# Reshaping a nanobody against an HNH nuclease domain

The target is an HNH nuclease domain-containing protein from Burkholderiales.

Target sequence: MERGSGWMAKRERVALRHGYRCAACDRVLMPGAWECDHIVPREQGGSNAESNLQPLCKDPCHREKSAREAHQRAKG

Starting nanobody, numbered sequentially along the chain: EVQLVESGGGLVQAGGSLRLSCAASGSISSARSMGWYRQAPGKQRVVVASILSNGNTYYSNSVKGRFTISRDNAKNTVYLQMNSLKPEDTAVYYCWLYSLDYDRYWGQGTQVTVSS

Here is the predicted structure of the unmutated complex.
Amino acid sequence: MERGSGWMAKRERVALRHGYRCAACDRVLMPGAWECDHIVPREQGGSNAESNLQPLCKDPCHREKSAREAHQRAKG
Amino acid sequence: EVQLVESGGGLVQAGGSLRLSCAASGSISSARSMGWYRQAPGKQRVVVASILSNGNTYYSNSVKGRFTISRDNAKNTVYLQMNSLKPEDTAVYYCWLYSLDYDRYWGQGTQVTVSS
Repeated sequence: MERGSGWMAKRERVALRHGYRCAACDRVLMPGAWECDHIVPREQGGSNAESNLQPLCKDPCHREKSAREAHQRAKG
Repeated sequence: EVQLVESGGGLVQAGGSLRLSCAASGSISSARSMGWYRQAPGKQRVVVASILSNGNTYYSNSVKGRFTISRDNAKNTVYLQMNSLKPEDTAVYYCWLYSLDYDRYWGQGTQVTVSS
């Protein structure tokens, strides 16, 4: 997963493009309380391109998406 | 330029059910997400439920297990099935849509009143 200052700039551009609101639930992104999420996960071939990135609030949106993806892997 | 029109609100006794509808005037096939907020008297709007283009759904803890969001792309409509209604569910319910063009739309709201 991409990290560091380049990732921080990319995540801020993504949030700006989405109006600083969660792409799933439309809540305002609060500092420290959202994640830059891969729409298609990397393990399923998703890219780091900004078109494959979306801001999700940590709770519940990102947590529930991550849990669904983990559950799918465990069944697989 | 999407217009959203909510319907299905009304007065219902506790324990009852209602189905809200949100009809979009334009295509919803390109929506990133759609959903429902509610605003109780004297409170700020809070998220109730949402549905993404891939079919994933999200619910607030207060409605999980009682409410179901769904959509029908052929009818350009999103639904909120509300079961086991409680007086604390009383609020104005608003539909919203977030497009692939990064535009956001909201409806005018529909009143839901749950009497004890």

All structures and effects described here are computed predictions, and real binding may differ.

## CDR1 and CDR2

The first step, R32M in CDR1, is predicted to reduce binding relative to the starting design, our initial running best. The binder's R32 rests against target H18, whereas the methionine variant cannot be placed reliably on the target. Methionine keeps much of arginine's length, so the charged, polar tip may matter.

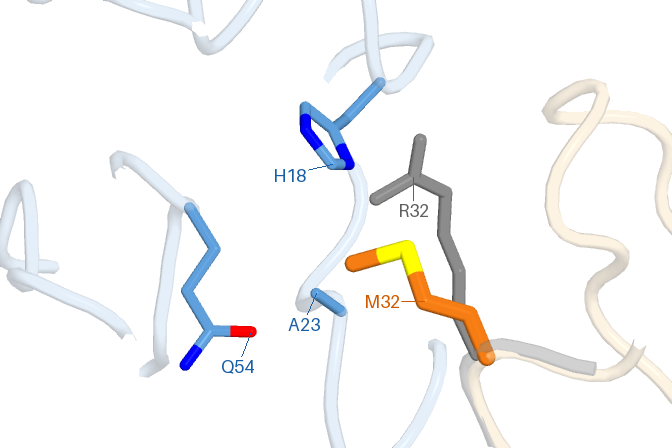
R32M overlaid on the earlier pose near target H18 and A23, with the old side chain gray, the new one orange and target residues blue. Only one of the repeated predictions is pictured each time, with dashes for its possible hydrogen bonds; the text follows the consensus of the predictions, so the two can differ.

Taken on its own, N56V in CDR2 appears to favor binding in the prediction. Valine lies against target R68 as asparagine did, and may better suit the nonpolar stretch of that side chain. The backbone hydrogen bond to R68 also shifts from binder T57 to G55, and binder R104 no longer sits close to the like-charged target R21. N56V joins the running best.

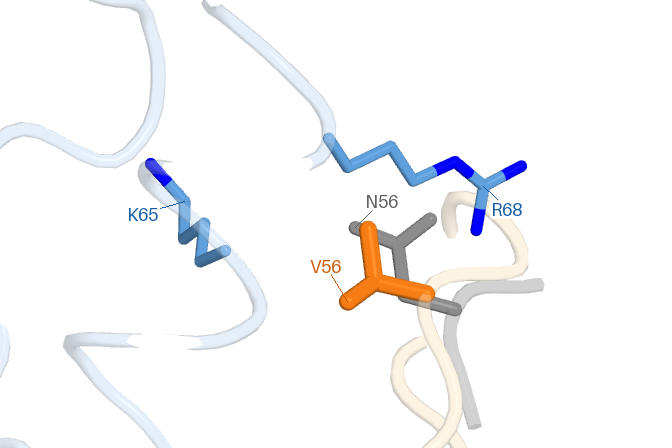
N56V beside target K65 and R68.

If L52N goes ahead, the running best is expected to be by far the better binder. L52, in CDR2, covers target A24, and with asparagine no dependable pose emerges. An alanine's methyl group offers an amide no hydrogen bond, so the loss of a hydrophobic contact is a likely cause.

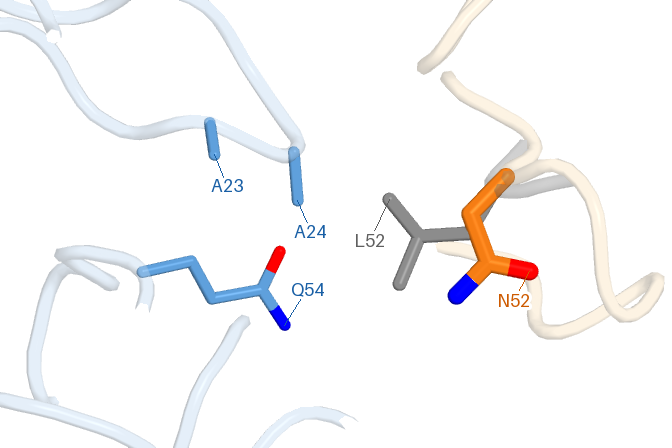
L52N overlaid on the earlier pose near target A23 and A24.

Given Y58W, also in CDR2, predicted binding drops. The binder's tyrosine touches target A24, P60, C61 and E64, while tryptophan keeps only P60 and C61. The larger ring system probably fits this patch less well.

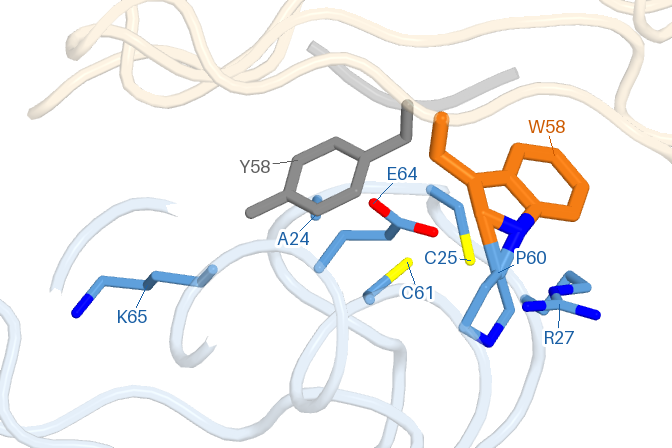
Y58W among target A24, P60, C61 and E64.

The Y58F variant may well bind as tightly as the running best, according to the prediction. Phenylalanine retains target A24, C61 and E64 but loses P60, and binder R104 is again close to target R21. The tyrosine hydroxyl seems dispensable, but removing it brings no clear gain, so Y58 stays.

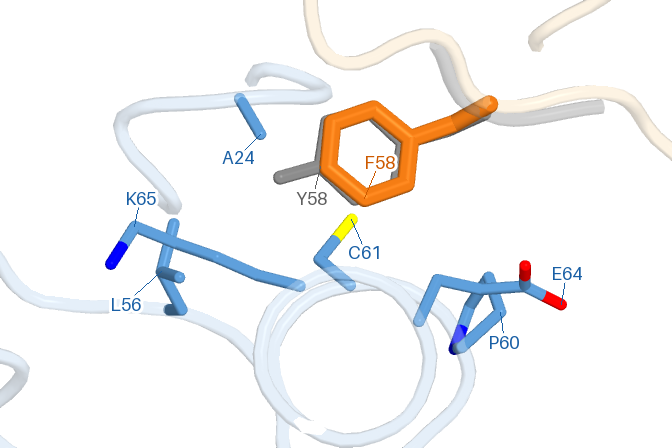
Y58F among target A24, P60, C61 and E64.

## The loops facing target R17, H18, A23 and A24

The paired replacements L52F/Y102F presumably make the binder inferior to the running best in modelled binding. Beforehand, binder L52 meets target A24, and Y102 in CDR3 lies against target R17 and H18. Afterwards, the pose is uncertain. Either the bulkier ring at 52 or the missing hydroxyl at 102 could be responsible, and this step cannot separate them.

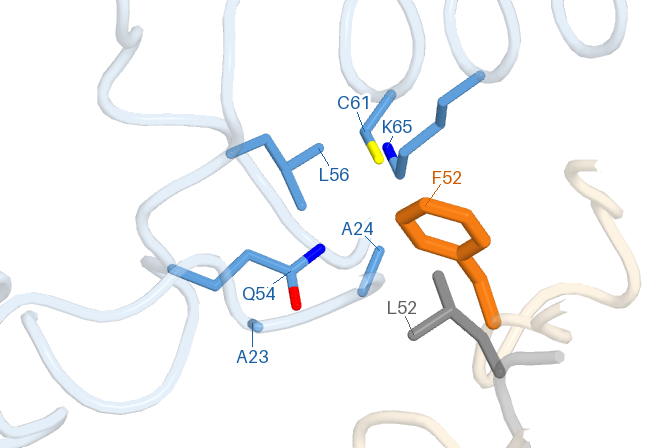
L52F near target A23, A24 and C61.

What Y98S does to predicted binding is reduce it sharply. This CDR3 tyrosine hydrogen-bonds to target H18 and presses against both H18 and A23, while the serine variant has no reliable pose. Serine also has a hydroxyl, but probably lacks the reach to use it and the surface to replace the ring.

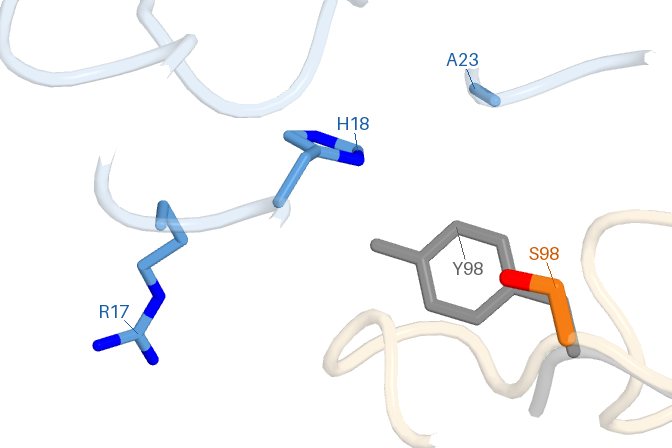
Y98S overlaid on the earlier pose near target R17, H18 and A23.

Taken on its own, Y102L appears to disfavor binding in the model. Binder Y102 offers a flat ring to target R17 and H18, and with leucine the placement becomes doubtful. Arginine and histidine both pair well with aromatic faces, which suggests that hydrophobicity alone is not enough.

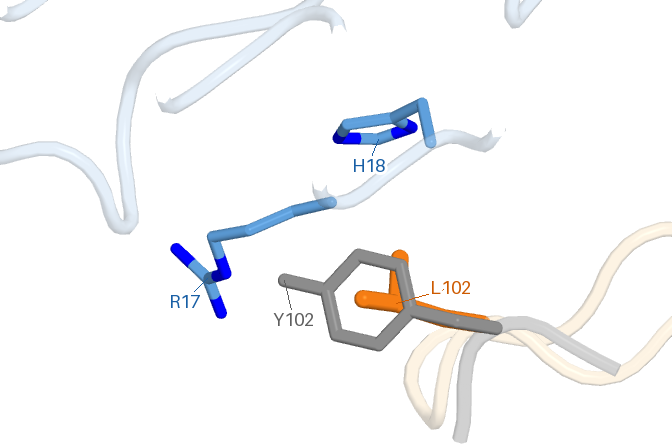
Y102L beside target R17 and H18.

With R32S, the running best is expected to remain much the stronger binder. Binder R32 now only grazes target H18, yet serine leaves the complex without a convincing pose. So light a contact does not explain so large an effect. Since methionine was less damaging, side-chain length may help support the loop.

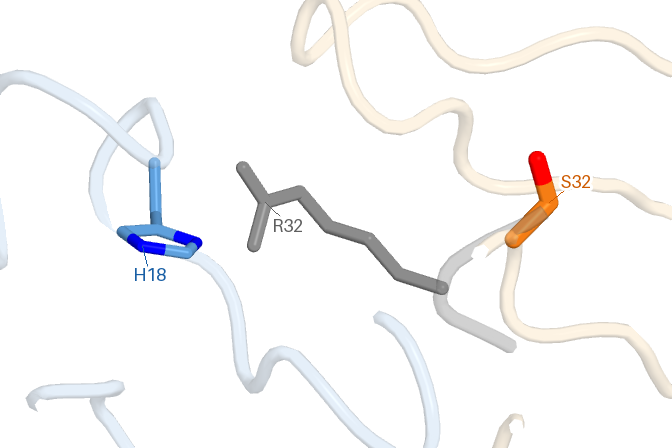
R32S overlaid on the earlier pose near target H18.

Given S33G in CDR1, computed binding falls steeply. Binder S33 hydrogen-bonds to the backbone of target A23, and the glycine variant finds no dependable placement. Glycine has no side chain to make that bond and may also loosen the loop.

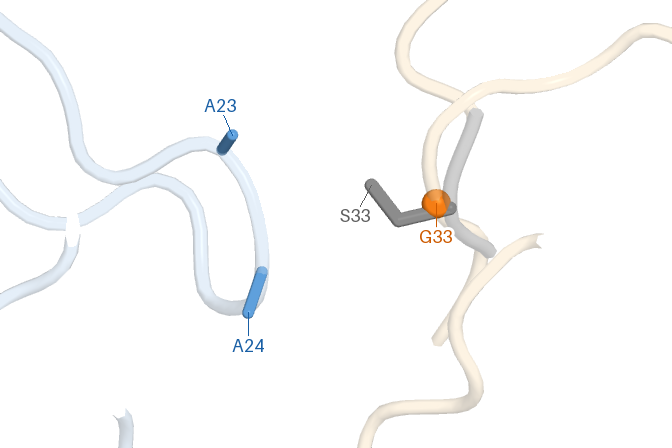
S33G overlaid on the earlier pose near target A23 and A24.

The S33H variant is predicted to bind far less tightly than the running best. Serine's bond to the target A23 backbone again gives way to an uncertain pose. Histidine can form hydrogen bonds, but is much larger, so the site seems to need a side chain that is both small and polar.

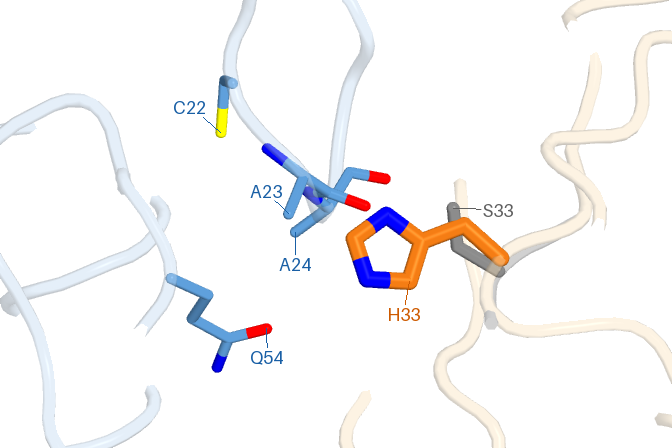
S33H overlaid on the earlier pose near target C22, A23 and A24.

## CDR2 and CDR3

In modelled binding, Y58I makes the binder superior to the running best. Isoleucine keeps target P60, C61 and E64 but gives up A24, and binder G55 loses its backbone bond to target R68. These losses do not explain the gain. With tryptophan worse and phenylalanine neutral, a compact, branched side chain may simply fit better. Y58I is carried forward.

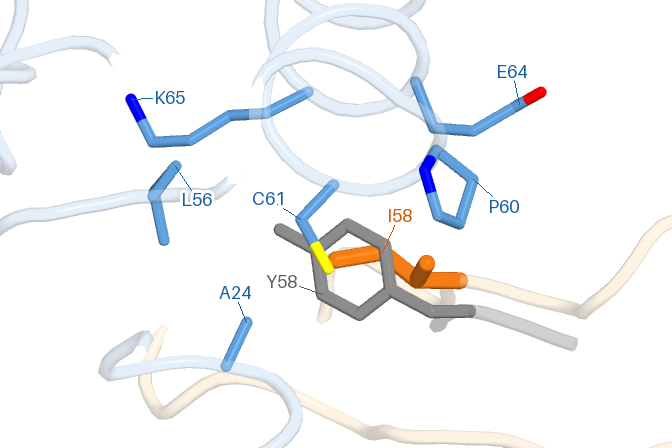
Y58I among target A24, P60, C61 and E64.

The effect of L52Y/R104D on predicted binding is a large reduction. In the running best, binder L52 touches target A24 and K65. R104, in CDR3, hydrogen-bonds to the target's H18 backbone, lies along R21 and forms a salt bridge with D26. The variant has no trustworthy pose. Aspartate would be expected to repel D26, and tyrosine may crowd A24, but neither replacement is tested alone.

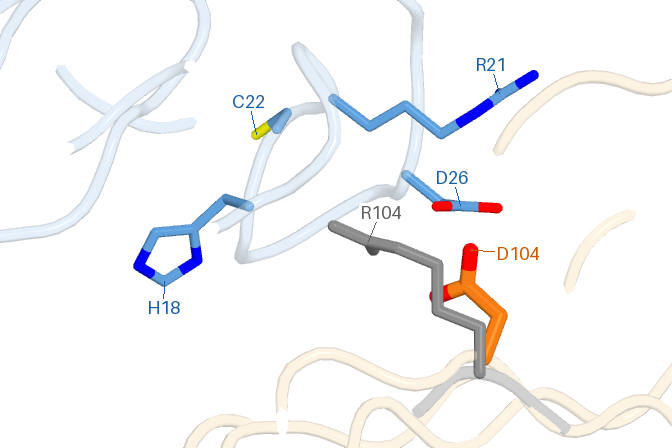
R104D overlaid on the earlier pose near target H18, R21 and D26.

By itself, Y102H appears to strongly disfavor binding in the prediction. Binder Y102 lies against target R17 and H18, whereas histidine yields no reliable pose. A smaller, more polar ring seems a poor substitute for tyrosine's broad face.

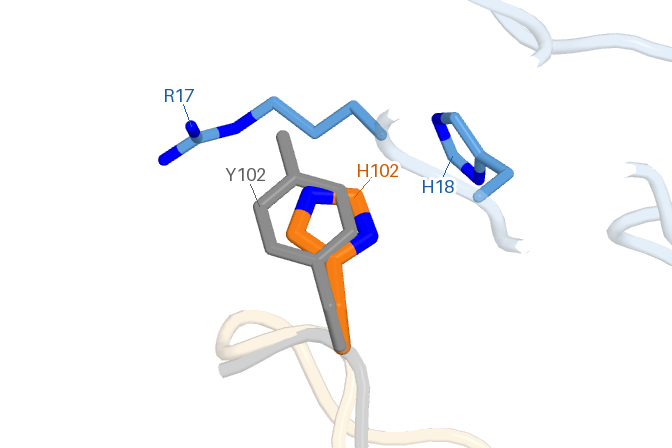
Y102H overlaid on the earlier pose near target R17 and H18.

If Y102Q goes ahead, the running best is predicted to be the better binder by a wide margin. With glutamine in place of the ring that meets target R17 and H18, the placement is again uncertain. Both polar replacements fare very poorly, and leucine less so, suggesting that nonpolar surface matters and that tyrosine presents it best.

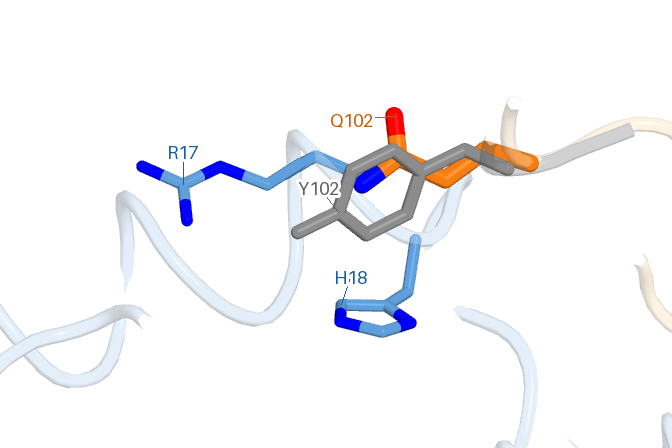
Y102Q beside target R17 and H18.

Given W96M, at the base of CDR3, predicted binding rises. Tryptophan touches target A24, C25 and D26, while methionine keeps only D26, and binder I58 loses contact with target E64. The contacts do not account for the improvement, although a slimmer, flexible side chain might let its neighbors settle. W96M enters the running best.

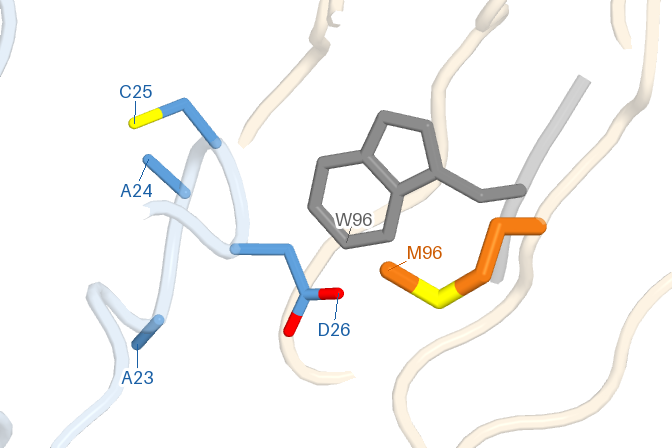
W96M beside target A24, C25 and D26.

The CDR2 variant N54S/T57L may well bind more tightly than the running best, by prediction. Binder N54 only brushes target K65, whereas S54 makes a backbone hydrogen bond to target R68. Binder T57 has no lasting contact, and L57 lightly meets target E64. Meanwhile, binder I58 regains E64 and loses P60. The loop may sit better against this helix, but neither replacement can be credited alone. Both are kept.

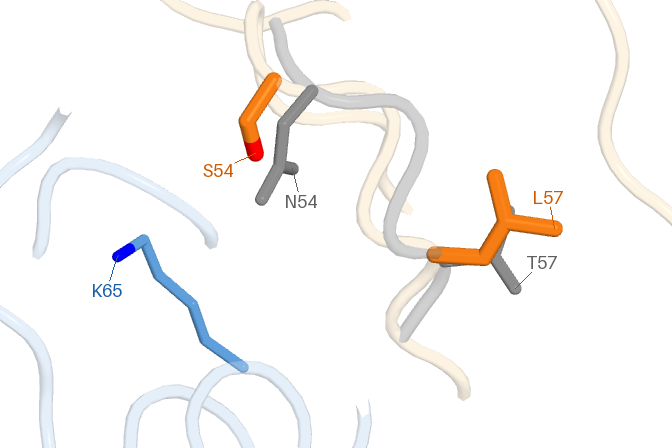
N54S/T57L, shown with target K65.

In terms of predicted binding, S53G leaves the binder on par with the running best. This CDR2 serine just reaches target I39, and glycine makes no consistent contact. The side chain seems to contribute little, and S53 is retained.

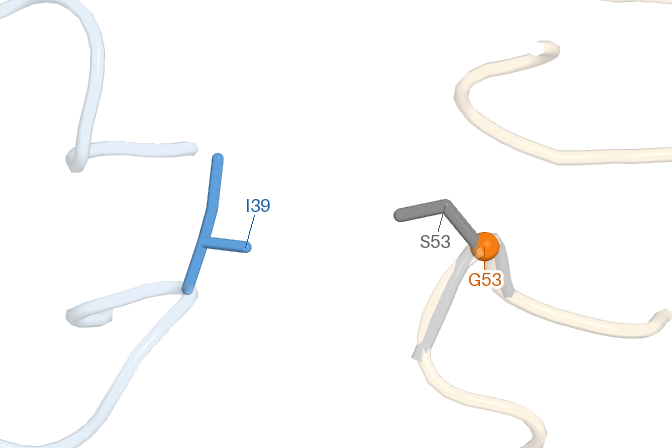
S53G near target I39.

## The whole interface

The best design overall carries N54S/N56V/T57L/Y58I/W96M. It is predicted to bind far better than the starting nanobody, with a confidently modelled interface.

Final sequence: EVQLVESGGGLVQAGGSLRLSCAASGSISSARSMGWYRQAPGKQRVVVASILSSGVLIYSNSVKGRFTISRDNAKNTVYLQMNSLKPEDTAVYYCMLYSLDYDRYWGQGTQVTVSS

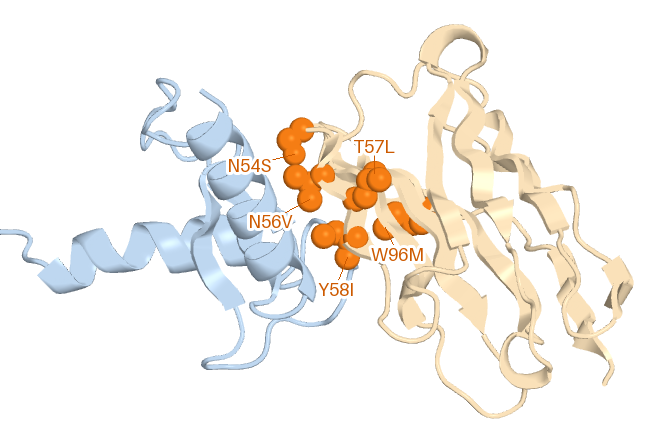
The final complex, with the target pale blue, the binder pale orange and side chains that differ from the start as orange spheres.

Around target R17, H18 and A23, the predictions favor the binder's original side chains: tyrosines at 98 and 102, arginine at 32, and a small hydrogen-bonding serine at 33. They favor leucine at 52 over target A24. Binder R104 suits target D26 through its salt bridge, although it was only changed as part of a pair. Framework Y37 and V47 against target C25, S50 bonding to the target A24 backbone, and binder K64 pairing with target E64 also contribute contacts, but remain untested.

Along the target's P60 to R68 helix, the predictions favor compact, branched hydrophobic side chains at binder 56 and 58, with S54 and L57 as a pair and the CDR2 backbone hydrogen-bonding to R68. Beside target D26, they prefer methionine to tryptophan at binder 96. They argue against shortening R32 or Y98, against glycine or histidine at 33, against asparagine at 52 or polar substitutes for Y102, and against tryptophan at 58.